Engineer: Which surface of the target does this nanobody cover? The target is an Immunity protein 63 domain-containing protein from Thalassospira.

Target sequence: MIPEYENILSSIKPPLADVGFCLIDNSDFLAEFETTDGWKIKFEGERYYRPLIEISITPPEEDDGYSVRILMECFWEVKGGKSTPPTAVNQANFINERLRGWISKKENYEIYYKKKNEVIGG

Starting nanobody: EVQLVESGGGLVQPGGSLRLSCAASGFRIVFYLMSWVRQAPGKGLEWIGRINYDGIAYYNPSLKSLVTISRDNSKNTLYLQMNSLRAEDTATYYCARIVDIHGRLGYWGQGTTVTVSS

Structure prediction before any mutation:
Amino acid sequence: MIPEYENILSSIKPPLADVGFCLIDNSDFLAEFETTDGWKIKFEGERYYRPLIEISITPPEEDDGYSVRILMECFWEVKGGKSTPPTAVNQANFINERLRGWISKKENYEIYYKKKNEVIGG
Amino acid sequence: EVQLVESGGGLVQPGGSLRLSCAASGFRIVFYLMSWVRQAPGKGLEWIGRINYDGIAYYNPSLKSLVTISRDNSKNTLYLQMNSLRAEDTATYYCARIVDIHGRLGYWGQGTTVTVSS
């Protein structure tokens, strides 16, 4: 990644590595991670409106990724109470803590699609 | 239901300062990139700036010295502080959610009007 995004990329590597994500591609505006069982993460930095970032996670054998920010919003709406801002580090920590639980449960993705449609529909 | 309600507009004299508020309901602003835009009478939209998830704001370079964007996540409210106001700052001011990493705007408030006149 370019210098503007390199510090952000470095901050997300440890929590992702802890749950088995290995960096498999690193270009100027895109970094990709994968686990041995086929989970994928895309870290994308915006080319012109810096430092906007997007983190997406793709379950094994799926083609399309899910916005981790939207997954976090869905999780906190169900849990309630005080939430954390979806900074890059907090998104990585969310993946670390929830990958094998809440993120892996297909029933939670119905809430995701409703939220995504609200976000895009505006 | 998602709503954004701007307030704090009005008549101010040149050189004055004003703080605008944007009260959000139906969602929690902590999860969104939020933006301020304005529209002067008979003109197109002008982007003022955005606030990122970490609370750091980014500004239109032509306005950077005149404005400050902040938020209070516990009040679910976005703020725009404007200083050294001039007649060309007369506009309707809107807050909005950003929908993608390209900075495109989604839901909008109804706006609050600022008139800078002696």

Analyst: It covers the target's loop around Leu52 and the glutamates nearby, the helix bearing Arg69 and Glu73, the loop around Pro86, and the C-terminal stretch around Val119. Numbering is sequential along each chain, with no antibody scheme. All structures and binding effects here are computed rather than measured.

Engineer: What does R50S do to the binder's affinity for the target?

Analyst: Lowers it sharply, by prediction. Binder Arg50, in CDR2, hydrogen-bonds to the backbone of the target's own Arg50 and rests against target Leu52. Serine is probably too short for either contact, and the variant has no reliable pose. The starting design remains the current lead.

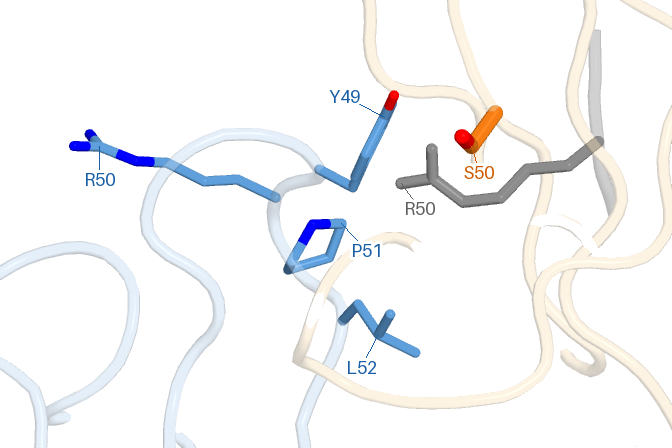
R50S beside target Arg50 and Leu52, with the old side chain gray, the new one orange and target residues blue. Dashes in these pictures mark polar contacts in a single prediction; the text counts only contacts that most of the models share.

Engineer: Sort R28S+Y32F+Y107F into one of three bins: stronger binder, weaker binder, or no change.

Analyst: A much weaker binder, as modelled, with no settled placement. In CDR1, Arg28 hydrogen-bonds to target Gly81 and Ser83, and Tyr32 to target Glu73, while CDR3's Tyr107 lies against target Gly122. Losing the arginine's reach and the Tyr32 hydroxyl may remove those bonds, but the mutations can't be judged separately.

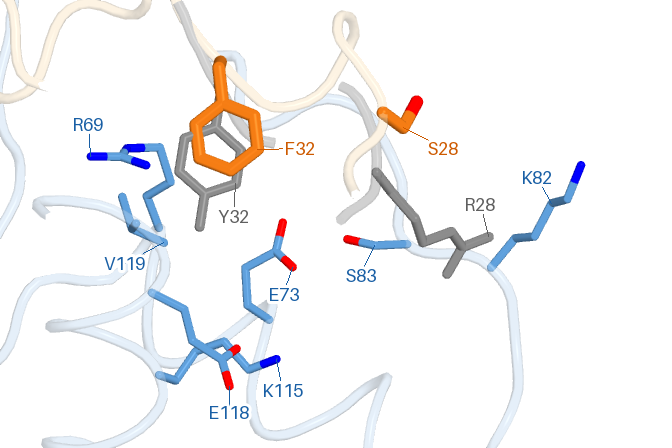
Y32F and R28S near target Glu73, Ser83 and Val119.

Engineer: Does the Y53G+D54S+L105F variant hold on to the target more tightly?

Analyst: Seemingly not; its predicted grip loosens greatly. Tyr53 in CDR2 sits against target Arg69, Pro86 and Thr87, whereas binder Asp54 and Leu105 make little or no contact. The new pose is uncertain, but deleting the ring is the likeliest cost.

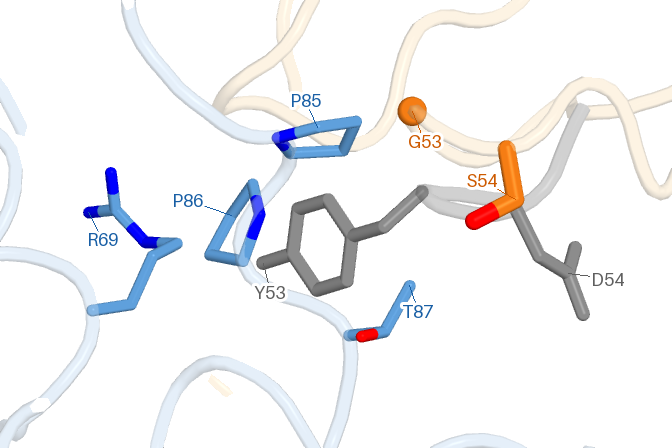
Y53G and D54S, laid onto the current lead's pose, near target Arg69, Pro86 and Thr87.

Engineer: Would H102L make the binder better?

Analyst: Probably not; it looks worse in the prediction and can't be placed reliably. His102 in CDR3 hydrogen-bonds to target Glu46. Leucine has no side-chain donor, which could leave that carboxylate without a partner.

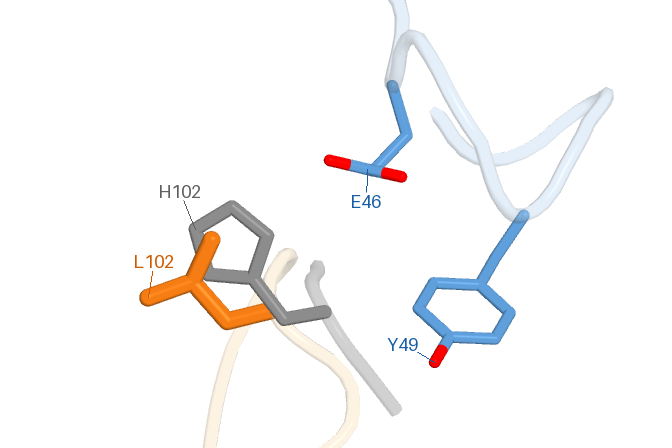
H102L beside target Glu46 and Tyr49.

Engineer: Verdict on I101K?

Analyst: Detrimental to predicted binding. Ile101 in CDR3 nestles against target Glu44, Glu46, Ile53 and Glu54. Lysine might seem suited to those acids, yet it only grazes the patch. Binder Tyr53 gains a hydrogen bond to target Arg69, but binder Arg97 loses its salt bridge to target Glu118. Packing seems to matter more here than opposite charge.

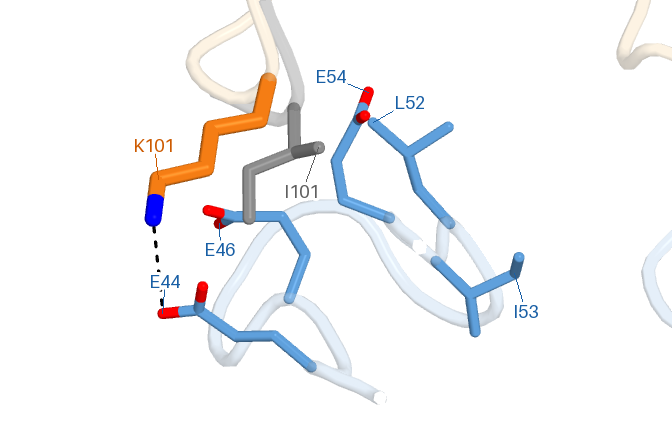
I101K among target Glu44, Glu46 and Glu54.

Engineer: Could you estimate whether Y32N+D54N+Y107V strengthens, weakens or preserves binding?

Analyst: Weakens it greatly, by this estimate, leaving no dependable pose. Both binder tyrosines give way to smaller residues, and asparagine probably can't span target Glu73 and Val119 as Tyr32 does. The other mutations may share the blame.

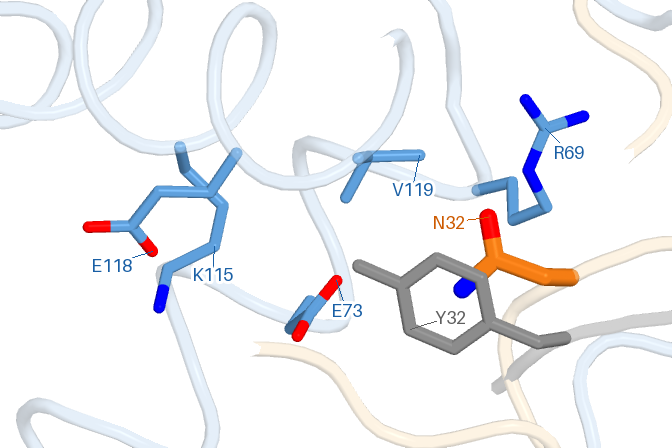
Y32N near target Glu73 and Val119.

Engineer: What does R28K+Y58W+I101L do to affinity?

Analyst: The predicted affinity falls steeply. Each swap keeps its chemical class but alters a contact: binder Arg28's hydrogen bonds, CDR2 Tyr58's fit against target Pro51, and binder Ile101's packing. Shape may matter, though without a trustworthy pose the cause stays open.

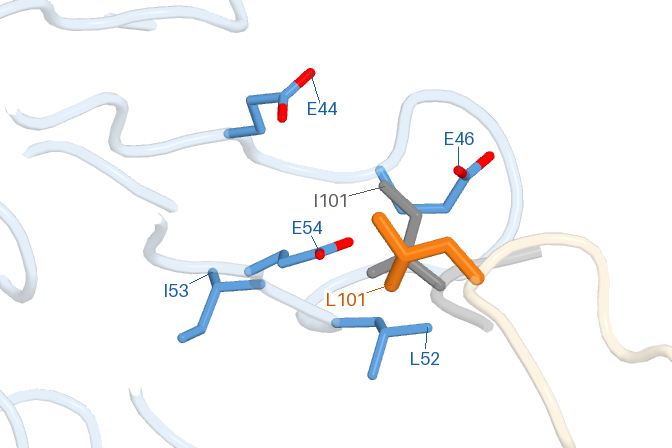
I101L near target Glu44, Glu46 and Ile53.

Engineer: Which bin for F27Y+I101Q+G103E: stronger, weaker or unchanged?

Analyst: Weaker, as computed. Binder Tyr27 only brushes target Glu73, as the phenylalanine does. Binder Glu103 gains a hydrogen bond to target Tyr49, but Gln101 trades the isoleucine's broad contact for target Leu52, and the salt bridge to target Glu118 disappears. The gains apparently don't cover the losses.

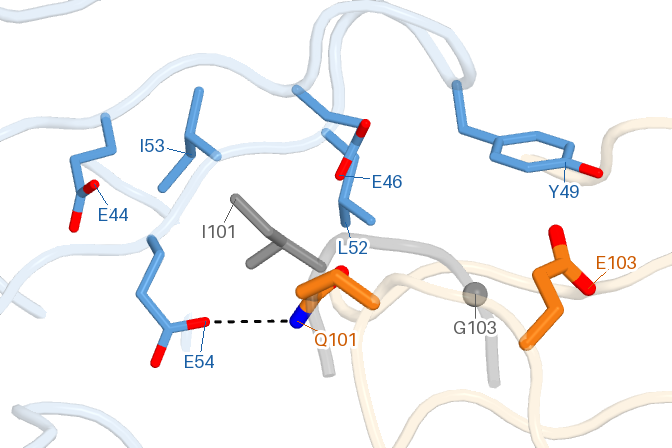
I101Q and G103E near target Glu46, Tyr49 and Leu52.

Engineer: Does R50S+R97T+Y107S hold on more tightly?

Analyst: Seemingly yes; predicted binding improves, and this becomes the current lead. The pose shifts. In CDR3, Thr97 gives up the salt bridge to target Glu118, instead touching target Val119 and hydrogen-bonding to its backbone. Binder Ser107 bonds to the backbone of both. Binder Val2 and Phe27 also settle against Val119, and binder Gly26 bonds to target Lys115.

Binder Ser50 makes no lasting contact. Since R50S alone is harmful, I infer that the smaller residues at 97 and 107 let the target's C-terminal stretch draw closer, though neither is isolated. All three mutations carry forward.

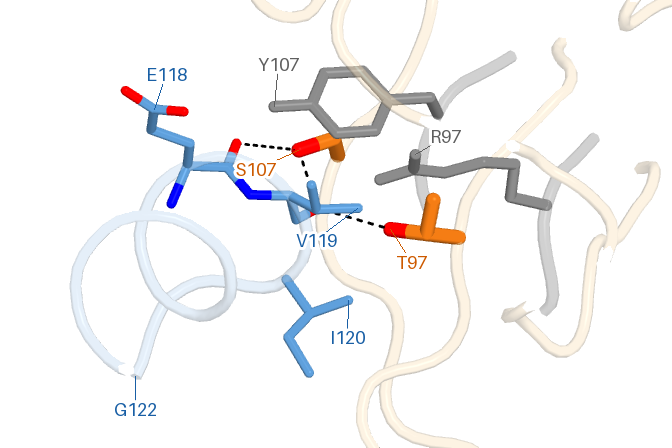
Y107S and R97T beside target Glu118 and Val119.

Engineer: Would F27R+Y53L+I101L improve on that?

Analyst: Probably not; it looks far worse, with no clear modelled pose. The binder puts a charge where Phe27 meets target Val119, loses its ring against target Pro86, and changes the branching beside target Leu52. Any of these could spoil the fit.

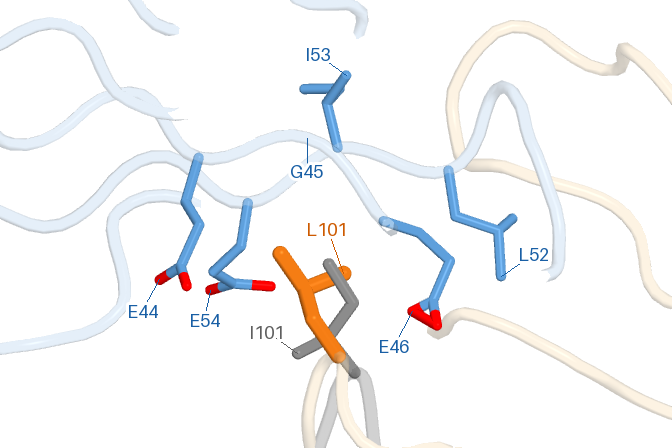
I101L near target Glu46, Leu52 and Glu54.

Engineer: Verdict on Y32M?

Analyst: Strongly detrimental in the prediction. Binder Tyr32 now lies against target Ile70, Val119 and Ile120 while hydrogen-bonding to Glu73. The variant's placement is unresolved, but methionine offers neither ring nor hydroxyl, so hydrophobicity alone seems insufficient.

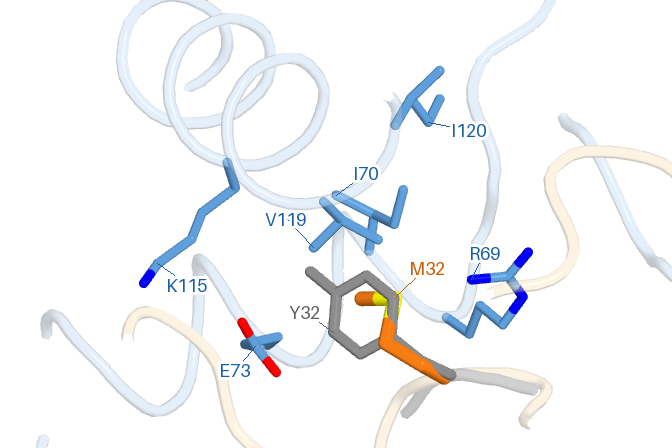
Y32M among target Ile70, Glu73, Val119 and Ile120.

Engineer: What's your best estimate for Y53F: does it strengthen, weaken or preserve binding?

Analyst: Preserves it, by this estimate. Binder Phe53 still meets target Pro86, and touches Arg69 in place of Thr87. That suggests the ring does the work and the hydroxyl is dispensable. The current lead keeps its tyrosine.

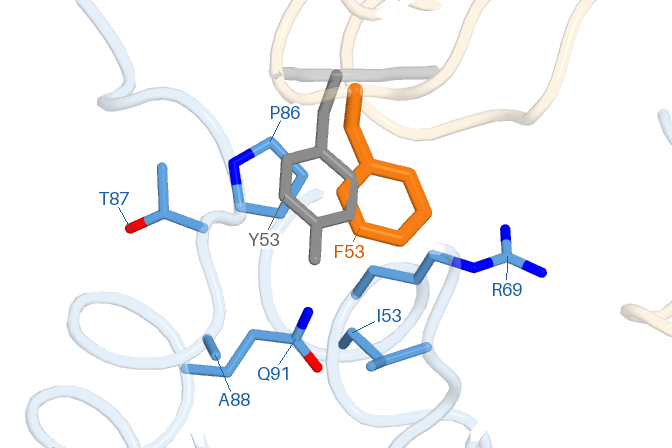
Y53F near target Arg69, Pro86 and Thr87.

Engineer: What does F31Q+I56E+I101K do to affinity?

Analyst: Lowers it a great deal, as modelled. Binder Phe31 covers target Met72, Glu73, Ser83 and Pro86, and binder Ile56 meets target Pro51. No convincing pose emerges, plausibly because hydrophobic contacts turn polar or charged. I101K is also unfavorable alone in the starting design.

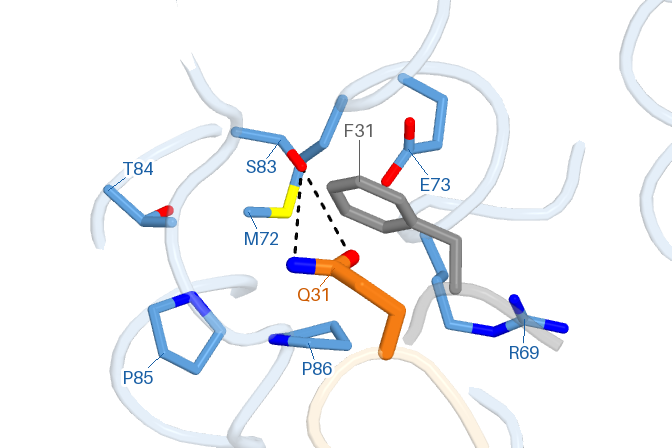
F31Q near target Met72, Glu73 and Pro86.

Engineer: Sort V99M: stronger binder, weaker binder, or no change.

Analyst: Stronger, by prediction, and it becomes the current lead. Met99 in CDR3 touches target Ile120, just as valine does. Nearby, binder His102 regains its hydrogen bond to target Glu46, and both it and Ile101 meet target Tyr49, while Ile101 stops packing against target Glu54. The longer, flexible side chain may let the loop settle differently.

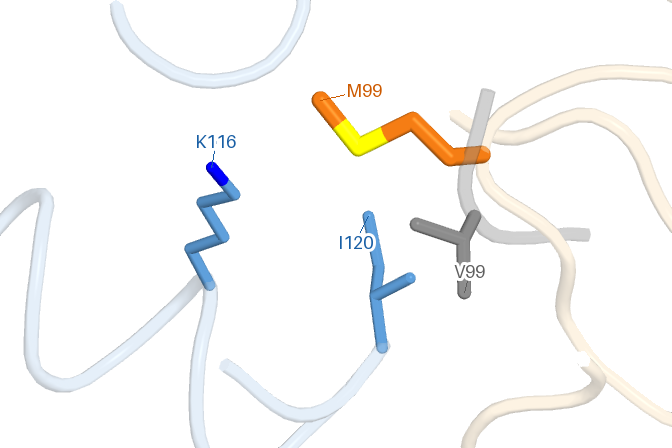
V99M beside target Lys116 and Ile120.

Engineer: Does the S107W variant hold on more tightly?

Analyst: Seemingly not; its computed grip is far looser and its pose uncertain. Binder Ser107 hydrogen-bonds to the backbone of target Glu118 and Val119. Tryptophan removes the hydroxyl and probably crowds that close approach.

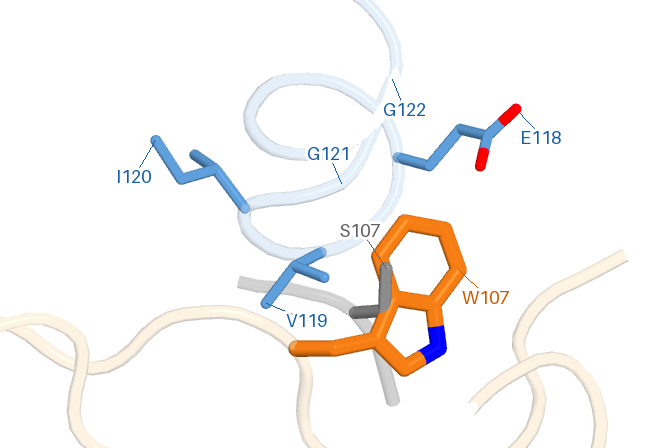
S107W beside target Glu118, Val119 and Ile120.

Engineer: Would F27S+Y59F+G106R make the binder better?

Analyst: Probably not; the prediction is much worse, with no credible placement. Binder Phe27 loses the ring that meets target Val119, and arginine adds bulk where binder Gly106 skims Val119 and Ile120. Either could hurt. Binder Tyr59 only grazes target Tyr49, making it a less likely cause.

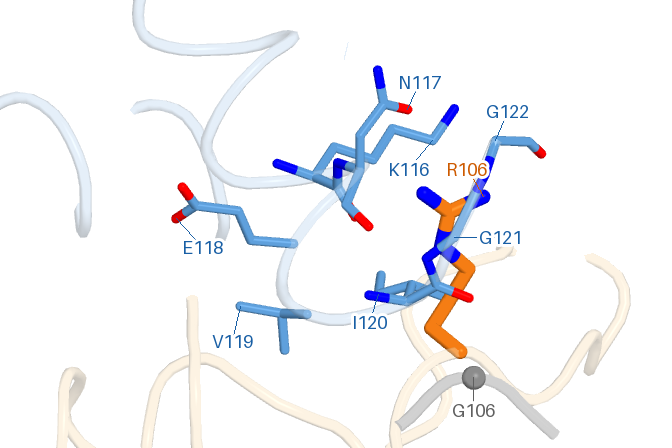
G106R, laid onto the current lead's pose, near target Val119 and Ile120.

Engineer: Verdict on R28T+V30I+M99V?

Analyst: Detrimental, as computed. Binder Thr28 keeps a backbone bond to target Glu73 but loses the arginine's bonds to Gly81 and Ser83. Binder Ile30 still meets target Pro86. With valine back at 99, CDR3 loses its packing on target Tyr49 and its bond to Glu46. That fits methionine's proposed role, although R28T may contribute.

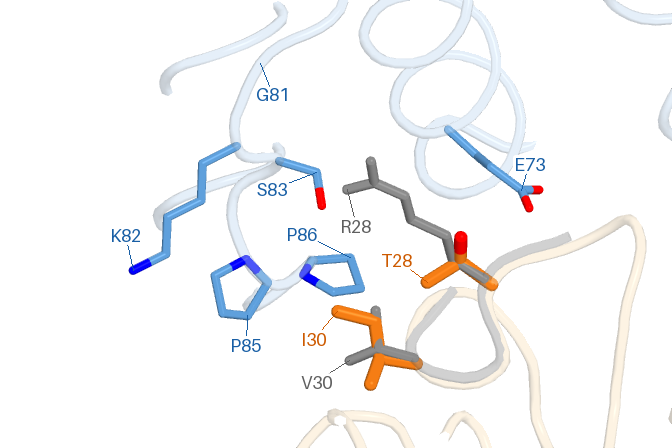
R28T and V30I near target Gly81, Ser83 and Pro86.

Engineer: Would you expect G106L to strengthen, weaken or preserve binding?

Analyst: Weaken it greatly, by this estimate. Binder Leu106 does reach target Ile120, and some contacts form elsewhere, but binder Tyr32 loses Ile120 and binder Phe27 loses target Val119. The added side chain appears to displace more useful packing.

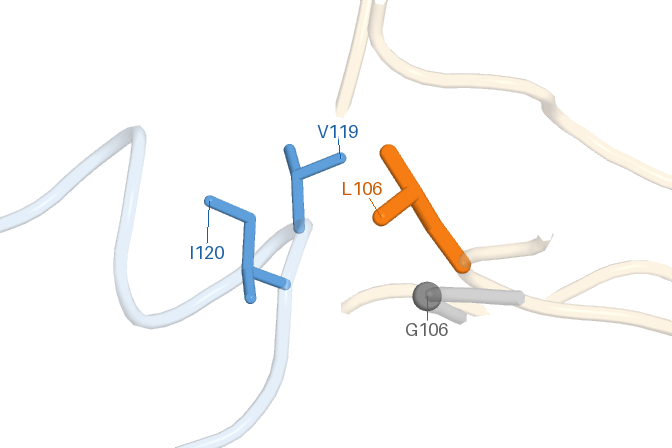
G106L beside target Val119 and Ile120.

Engineer: What does Y53D+I101W+S107F do to affinity?

Analyst: Predicted affinity drops heavily, and no pose is dependable. The binder swaps its ring near target Pro86 for a charge, and adds bulk near target Tyr49 and Val119. Crowding at 107 would echo S107W, but the effects can't be separated.

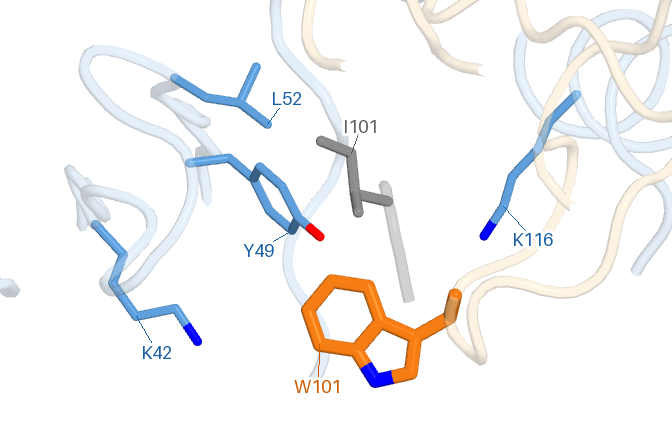
I101W, laid onto the current lead's pose, near target Tyr49 and Leu52.

Engineer: Which design comes out best overall?

Analyst: The one carrying R50S+R97T+V99M+Y107S. It is predicted to bind far better than the start, with moderate confidence in the modelled interface.

Its sequence: EVQLVESGGGLVQPGGSLRLSCAASGFRIVFYLMSWVRQAPGKGLEWIGSINYDGIAYYNPSLKSLVTISRDNSKNTLYLQMNSLRAEDTATYYCATIMDIHGRLGSWGQGTTVTVSS

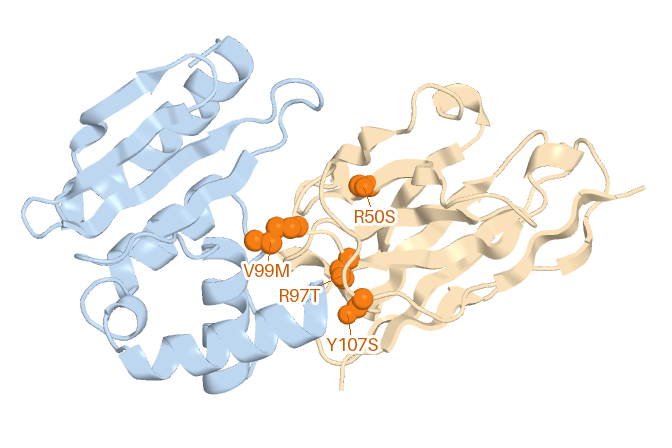
The final complex, with the target pale blue, the binder pale orange and the side chains that differ from the start as orange spheres.

Engineer: So what does this target want from a binder?

Analyst: The predictions favor aromatic residues over the target's Arg69 helix and Pro86 loop: binder Phe31, Tyr32 with its bond to target Glu73, and either tyrosine or phenylalanine at 53. They also favor keeping binder Arg28 and His102 as hydrogen-bond partners, Ile101 for hydrophobic packing, and methionine over valine at 99.

Around target Val119, they favor a close approach, with binder Phe27 alongside, small hydroxyl-bearing residues at 97 and 107 bonding to the target's backbone, and glycine at 106. In that arrangement they disfavor bulk at 106 or 107. They also argue against removing the binder's contacting rings, or placing lysine at 101 merely because the target is acidic there.